# Mutating a minibinder against a SUKH-3 immunity protein

The surface this binder covers is a stretch of loops and strands, offering exposed backbone, tyrosine rings and charged side chains. It belongs to the SUKH-3 immunity protein of a toxin-antitoxin system.

Target: MSSANGNRGASSPGAGQHGGVADLLWDDVKCFFDPDLMGPLPDVRVPDASAGDWQEVLDLVAERDWQCQYSEDETPLPVPRAEAVLSRSADAGYPSLRVWPTADVLAIFRFYADDEIDFDVDLRELQGQGQLDVFCGFLREIGRRLGKPVLMDPQGRCGHPVLGFDVGADRVVLLAEPGQVTAGDG

Starting binder: SESLEAIYESYLEEQQEIIEEYKEDLKNADETIDKDKAYLENKIKLKKAKKKYKQKLKRYFAENQ

Co-folded model of the target and the binder:
Amino acid sequence: MSSANGNRGASSPGAGQHGGVADLLWDDVKCFFDPDLMGPLPDVRVPDASAGDWQEVLDLVAERDWQCQYSEDETPLPVPRAEAVLSRSADAGYPSLRVWPTADVLAIFRFYADDEIDFDVDLRELQGQGQLDVFCGFLREIGRRLGKPVLMDPQGRCGHPVLGFDVGADRVVLLAEPGQVTAGDG
Amino acid sequence: SESLEAIYESYLEEQQEIIEEYKEDLKNADETIDKDKAYLENKIKLKKAKKKYKQKLKRYFAENQ
């Protein structure tokens, strides 16, 4: 069984980044993290992914010892092989993997498609430089592992990312200008 | 067996039903928490509908190679 038992206190993703240069400064980007302007529930995604990429993310969660919980219809189960959960019928229930890079930040992966990785976050948890560093570190860990961008779309704005991990830059970067923020409609 | 056209039309019909349900949920939402719940449920339903569509397409091409 290769499932992760990440209910232990895991080290923060990108812990070294808190002591070095931050990817983004809170004061430069806080408008993109304002739940009233952006909607509280943005989508984070890795476009053009594969079942292999999904498996790499599951392996990464285990390797970093991030606290996690896999469930189907709210019933806790061992973390499956990615292909096993991804190949199931769309009607076979609601798989989810909850991952806490730190105790205060939750990402929820829902296994909807084999050609895109996506997870939900709540901007209300991502306030201030400290939580921004955790979030950017999480994106960077995933993006580095896959060699692919990891993009955040504002709530309801699929395909219009405002920031993301850039493989070439090896860091999370802004993809939209702060003065051009479109408020999330509620 | 379903044709490609029937598979696509079924997907569009399901999408439209999900969108109309969301609009109704938003009309009935009184608080931010209700709107968050409606949004997440709508997103989940749309993604599952898309997965169903993709799975039907894969089956169609596997059977009609």
């Amino acid at each position: 069984m290769s499932s992760a038992n990440g209910n232990r206190g895991a080290s923060s993703p990108g812990a070294g980044q808190h002591g070095g240069v931050a990817d983004l400064l809170w004061d430069d980007v806080k408008c993109f993290f304002d739940p009233d302007l952006m909607g509280p529930l943005p989508d984070v995604r890795v476009p053009d992914a594969s079942a292999g990429d999904w498996q790499e993310v599951l392996d990464l969660v285990a390797e970093r010892d991030w606290q996690c919980q896999y469930s189907e219809d709210e019933t806790p189960l061992p973390v499956p092989r990615a292909e096993a959960v991804l190949s199931r019928s769309a009607d076979a229930g609601y798989p989810s993997l909850r991952v806490w890079p730190t105790a205060d930040v939750l990402a929820i992966f829902r296994f909807y498609a084999d050609d895109e990785i996506d997870f939900d976050v709540d901007l209300r948890e991502l306030q201030g430089q400290g939580q921004l560093d955790v979030f950017c570190g999480f994106l960077r860990e995933i993006g580095r592992r896959l060699g692919k961008p990891v993009l955040m779309d504002p709530q309801g704005r699929c395909g219009h990312p405002v920031l993301g991990f850039d493989v070439g830059a090896d860091r999370v970067v802004l993809l939209a200008e702060p003065g051009q923020v479109t408020a999330g409609d509620g | 067996s379903e044709s490609l056209e029937a598979i696509y039309e079924s997907y569009l019909e399901e999408q439209q039903e999900i969108i109309e349900e969301y609009k109704e949920d938003l009309k009935n939402a009184d608080e931010t928490i209700d709107k968050d719940k409606a949004y997440l449920e709508n997103k989940i339903k749309l993604k599952k509908a898309k997965k169903k569509y993709k799975q039907k397409l894969k089956r169609y091409f596997a059977e009609n190679q």

The 65-residue binder touches the target through its second helix. Every structure and binding change here is computed, and none has been measured. Each variant is made from, and compared with, the best design so far: the incumbent.

## T32A/Y39R/K43V/K48L

Is binding better after T32A/Y39R/K43V/K48L, or not?

Result: Not. It is predicted to be far worse, with no reliable pose. The variant gives up Y39's packing on target L41 and Q155, K43's salt bridges to target D43 and D120, and K48's hydrogen bonds to target backbone. Any of these losses could matter.

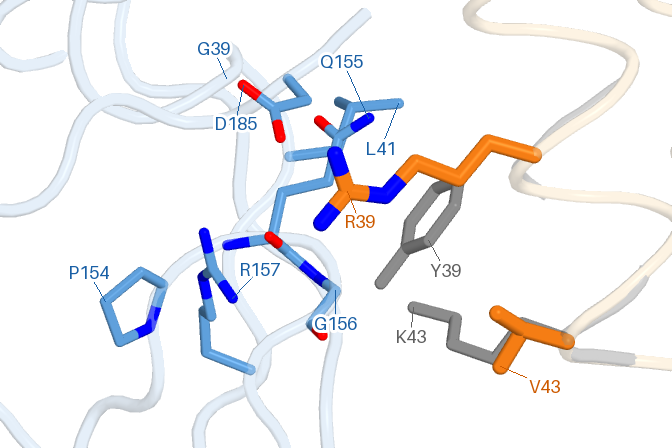
Y39R/K43V laid onto the earlier pose near target L41, Q155 and G156, with old side chains gray, new ones orange and target residues blue. The close-ups each come from a single predicted structure, whose polar contacts are dashed; the text counts only contacts that most of the models share.

## T32E/Y39W/L40V/K48R

What does T32E/Y39W/L40V/K48R do to binding?

Result: It enhances predicted binding and becomes the incumbent. W39 trades tyrosine's hydrogen bonds for packing on target L41, Q155 and G156. R48 hydrogen-bonds to the backbone of target A90, D91 and A92, plausibly because arginine offers more donors than lysine. E32 and V40 make little or no contact.

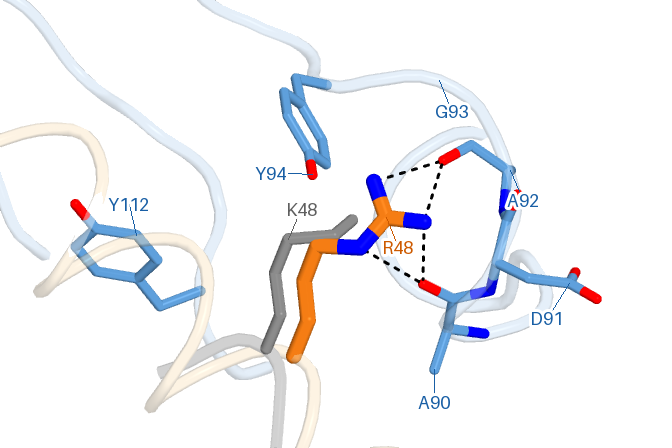
K48R beside target A90, D91, A92 and Y94.

## D36L/K47L/Q55E

Should we worry that D36L/K47L/Q55E might wreck binding?

Result: Yes, binding is predicted to worsen sharply, and no convincing pose emerges. Leucine cannot keep D36's salt bridge to target R124. K47's packing on target Y112 and Q55's bonds to target backbone are also at stake.

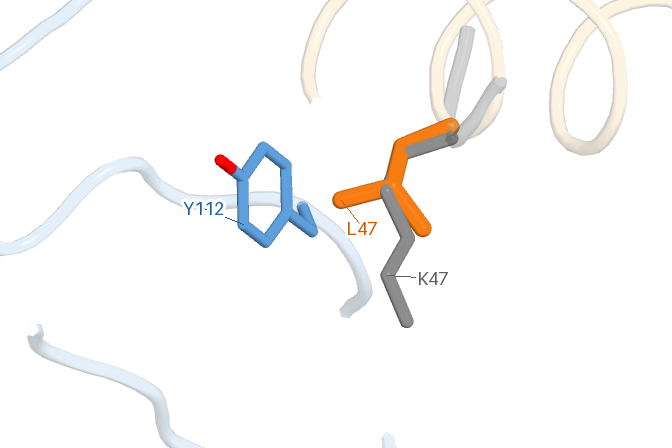
K47L laid onto the earlier pose beside target Y112.

## I33Y/K43V/I44K

Is I33Y/K43V/I44K a weaker or stronger partner for the target?

Result: Much weaker, the model suggests, with its placement uncertain. I33 has no steady contact to lose, but valine removes K43's salt bridges, and lysine brings charge where I44 rests on target Y94 and Y112.

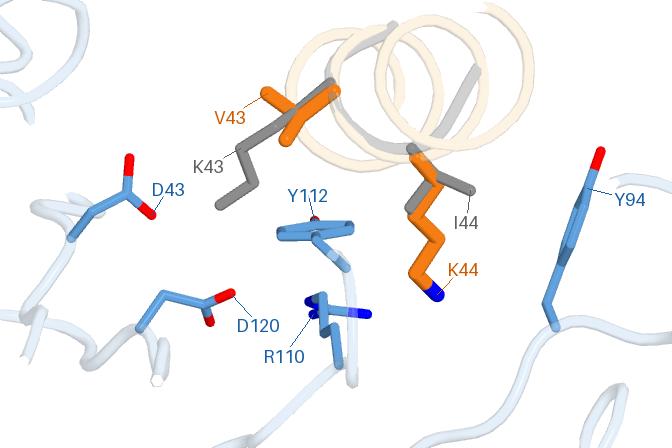
K43V/I44K laid onto the earlier pose near target D43, Y94, Y112 and D120.

## D36S/W39Q/K43I/R48M

How does D36S/W39Q/K43I/R48M change affinity?

Result: It probably lowers it greatly; the model settles on no pose. The salt bridges of D36 and K43, the ring of W39 and the hydrogen-bond donors of R48 all go together.

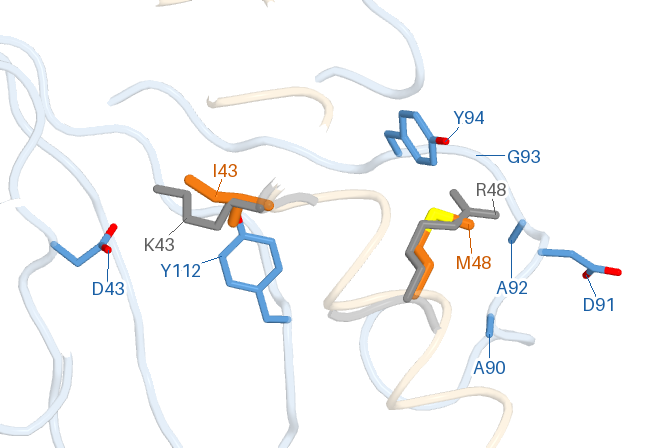
K43I/R48M laid onto the earlier pose near target D43, A90 and Y94.

## K43I/I44Y/K51W

Does K43I/I44Y/K51W help, hurt or make no difference?

Result: It hurts predicted binding badly. Y44 still meets both target tyrosines, but I43 only grazes target D43, which now pairs with binder K47. W51 rests on target A113, giving up lysine's bonds to the backbone of target L86 and R88. Packing apparently cannot replace these polar contacts.

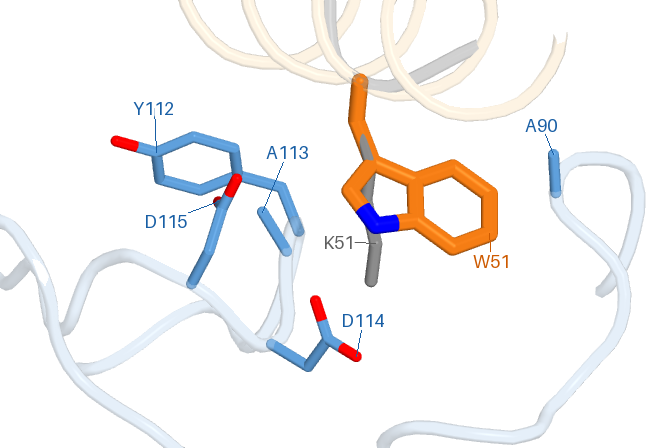
K51W near target Y112 and A113, with the old binder laid onto the new pose.

## K43R/I44V/R48K/Q55Y

Is binding better after K43R/I44V/R48K/Q55Y?

Result: No, it is computed to be far worse, without a dependable pose. Positions 43 and 48 stay positive, so charge alone seems insufficient. Shape may matter, including the smaller V44 and the bulky Y55.

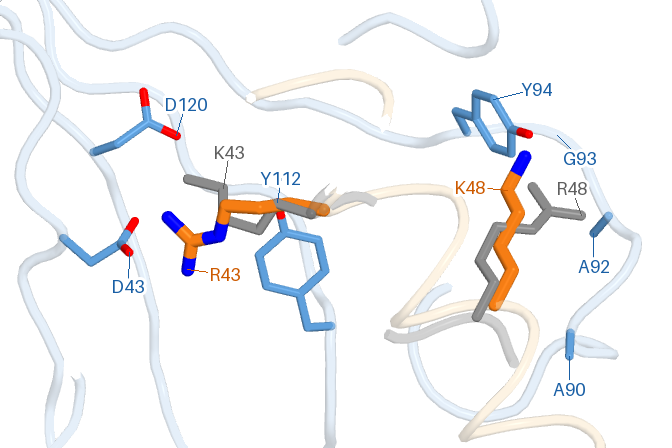
K43R/R48K laid onto the earlier pose near target D43, A90 and D120.

## V40D/I44V/K47L/R48H

What does V40D/I44V/K47L/R48H do to binding?

Result: It severely impairs predicted binding, leaving the pose unresolved. Histidine probably lacks R48's reach to the target loop around A90, while the side chains facing target Y112, at 44 and 47, both shorten.

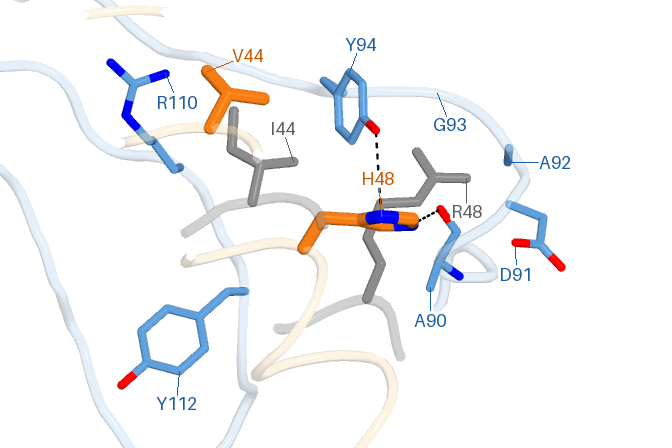
R48H/I44V near target A90, Y94 and Y112.

## E17D/I33A/N42K/Q55E

Is there reason to fear E17D/I33A/N42K/Q55E?

Result: No, predicted binding improves, and this is the new incumbent. K42 gains a hydrogen bond to the backbone of target D185, a residue W39 now packs against. E55 keeps the backbone bond to target A90 but loses the one to R88. D17 and A33 make no steady contact, so the D185 contacts are a plausible, unproven explanation.

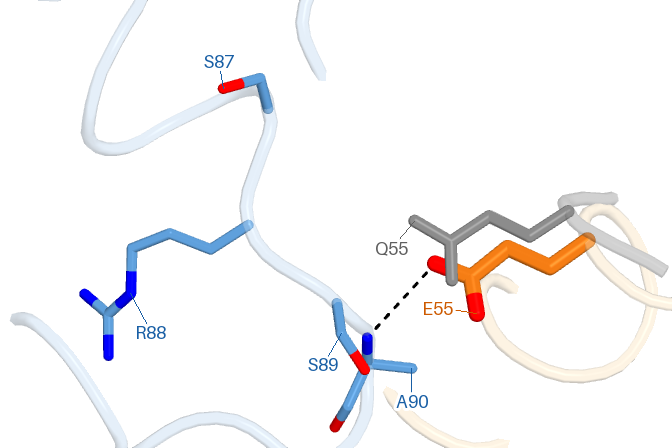
Q55E beside target R88, S89 and A90.

## E32F/V40Q/I44K/K52L

Does E32F/V40Q/I44K/K52L make a weaker or stronger partner?

Result: Far weaker in the model, and the pose changes. F32 nestles against target L41, L106 and I108, and Q40 meets target Y94, but K44 and L52 lack steady contacts. The new hydrophobic packing may not repay the loss of I44's seat on the tyrosines.

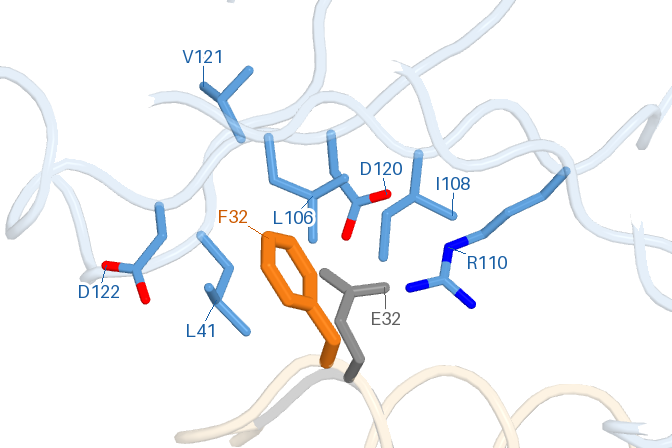
E32F near target L41, L106 and I108, with the old binder laid onto the new pose.

## S3T/E14R/R59E

How does S3T/E14R/R59E change affinity?

Result: It is predicted to raise it, and the variant becomes the incumbent. None of these positions steadily touches the target, before or after. Elsewhere, R48 gains packing on target A90 and Y94, and K52 on A90, but the contacts do not explain how the mutations bring this about.

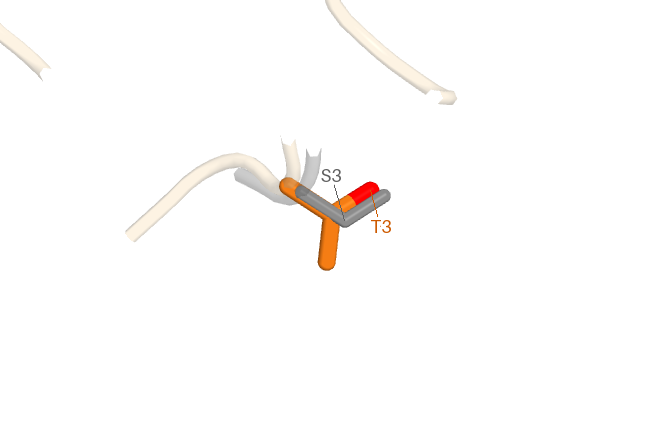
S3T, with no target residue close enough to draw.

## K37R/K47L/E55D

How should we rate K37R/K47L/E55D: helpful, harmful or neutral?

Result: Very harmful, by prediction. R37 stays clear and L47 still packs on target Y112. D55, one carbon shorter than glutamate, loses target S89 and A90, while K51's backbone bonds and K52's packing also vanish. Reach at 55 may help secure this end of the helix.

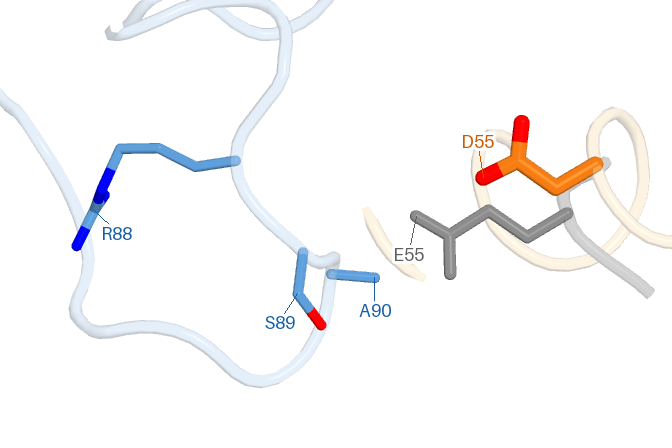
E55D beside target R88, S89 and A90.

## D36V/I44Y/K47F/E55D

Is binding better after D36V/I44Y/K47F/E55D, or not?

Result: Not. The prediction is far worse, with no trustworthy pose. Two new rings may crowd target Y112, valine removes the salt bridge to target R124, and position 55 is again shortened.

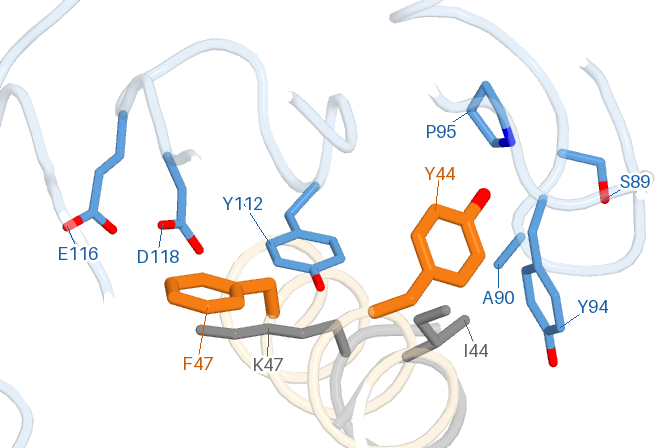
I44Y/K47F near target Y94 and Y112.

## D36Y/K47I/K51Q/K52E

What happens to binding with D36Y/K47I/K51Q/K52E?

Result: Modelled binding is greatly impaired, and the binder finds no clear position. D36 and three lysines go at once. K52 forms a salt bridge with target D91 in the incumbent, so glutamate there could turn attraction into repulsion.

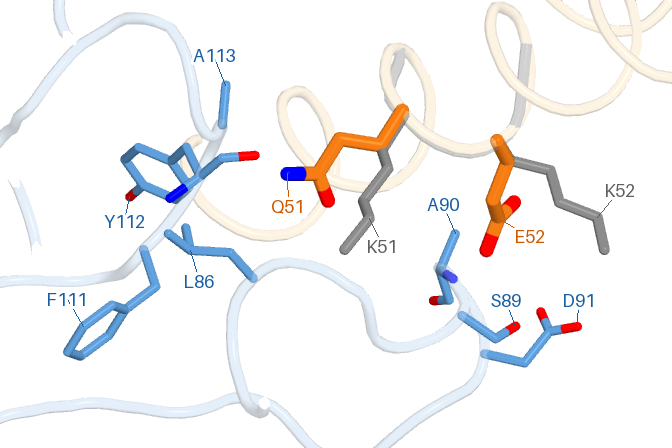
K51Q/K52E laid onto the earlier pose near target L86, A90 and D91.

## I44V/K45R/R48A/E55I

Should I44V/K45R/R48A/E55I worry us?

Result: Yes, binding is predicted to worsen. V44 keeps the target tyrosines but loses target R110, and R45, like K45, only brushes target Y94. A48 and I55 cannot hydrogen-bond through their side chains, which likely loosens the hold on the target's A90 loop.

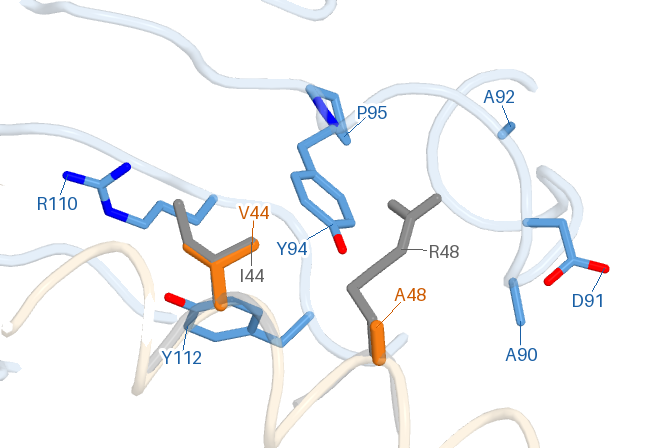
R48A/I44V near target A90, Y94 and R110.

## A33M/D36P/K37F/R48Q

Is A33M/D36P/K37F/R48Q a weaker or stronger partner?

Result: Much weaker, by computation, with no credible pose. A33 and K37 have no steady contacts to lose. Proline removes D36's salt bridge and may distort the helix, while glutamine offers the target backbone fewer donors than R48.

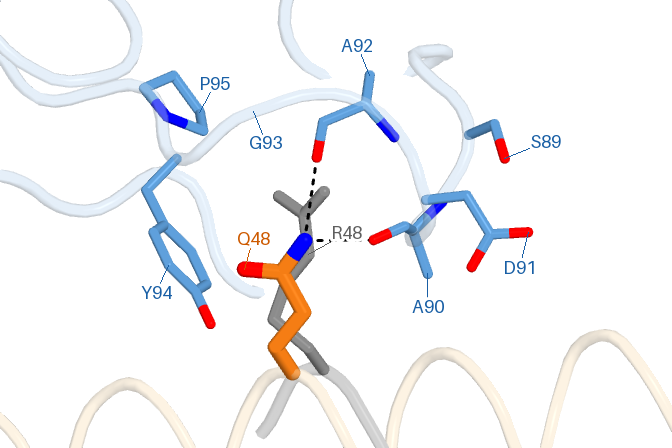
R48Q near target A90, A92 and Y94.

## D36T/K47P/K51L/E55S

How does D36T/K47P/K51L/E55S change affinity?

Result: A steep drop is predicted, and the pose is undetermined. Threonine cannot form a salt bridge with target R124, leucine cannot make K51's hydrogen bonds, and serine probably falls short of target A90. Proline may also kink the helix mid-interface.

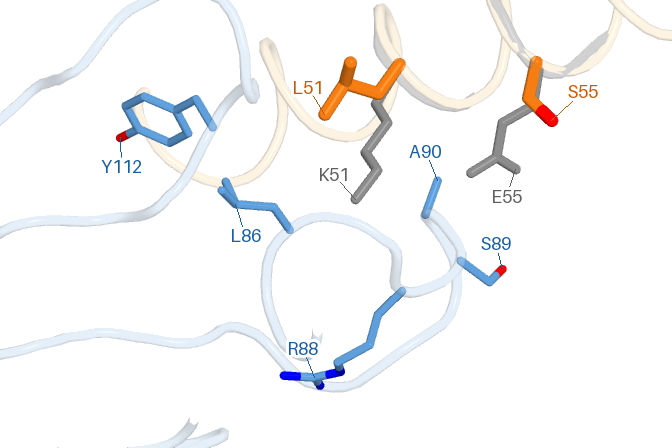
K51L/E55S laid onto the earlier pose near target L86, R88 and A90.

## W39R/K51R/E55Y

Does W39R/K51R/E55Y help, hurt or change nothing?

Result: It hurts predicted binding greatly, and no firm pose is found. W39's ring no longer covers target Q155, G156 and D185. R51 keeps its charge, but it and Y55 may be too bulky for the target loop around R88.

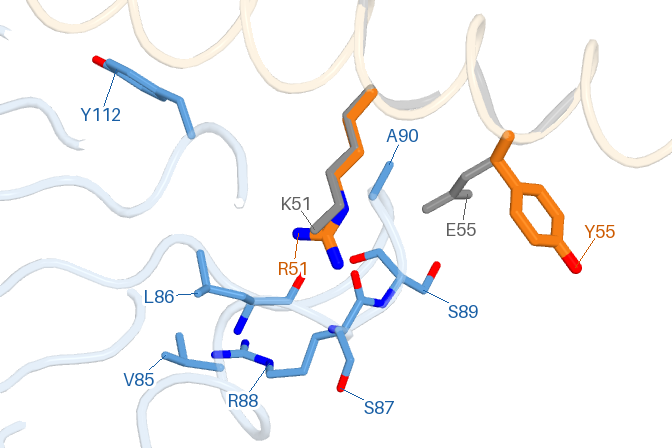
K51R/E55Y laid onto the earlier pose near target L86, R88 and S89.

## What the target wants

The best design carries T32E/Y39W/L40V/K48R, E17D/I33A/N42K/Q55E and S3T/E14R/R59E. Its predicted binding is far better than the start's, and its modelled interface is confident.

Final binder: SETLEAIYESYLERQQDIIEEYKEDLKNADEEADKDKAWVEKKIKLKRAKKKYKEKLKEYFAENQ

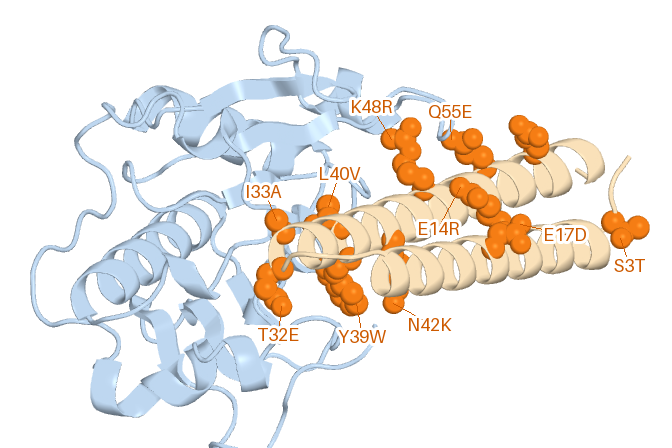
The final complex, with the target pale blue, the binder pale orange and the side chains that differ from the start as orange spheres.

Because mutations always come in groups, each residue's role is an inference. The predictions favor complementary charges along the second helix: D36 for target R124, K43 for target D43 and D120, and K52 for target D91. They favor a large ring at 39 over target Q155 and G156, isoleucine at 44 against target Y94 and Y112, and lysine at 47 along Y112. Long polar side chains suit the exposed backbone, with R48, K51 and E55 bonding to the target between L86 and A92, and K42 reaching target D185.

The predictions argue against swapping these polar residues for hydrophobic ones, putting charge at 44, shortening 48 or 55, and placing proline in the helix. Even lysine-to-arginine swaps at 43 and 51 appear only in variants that fare far worse, so side-chain shape deserves as much care as charge.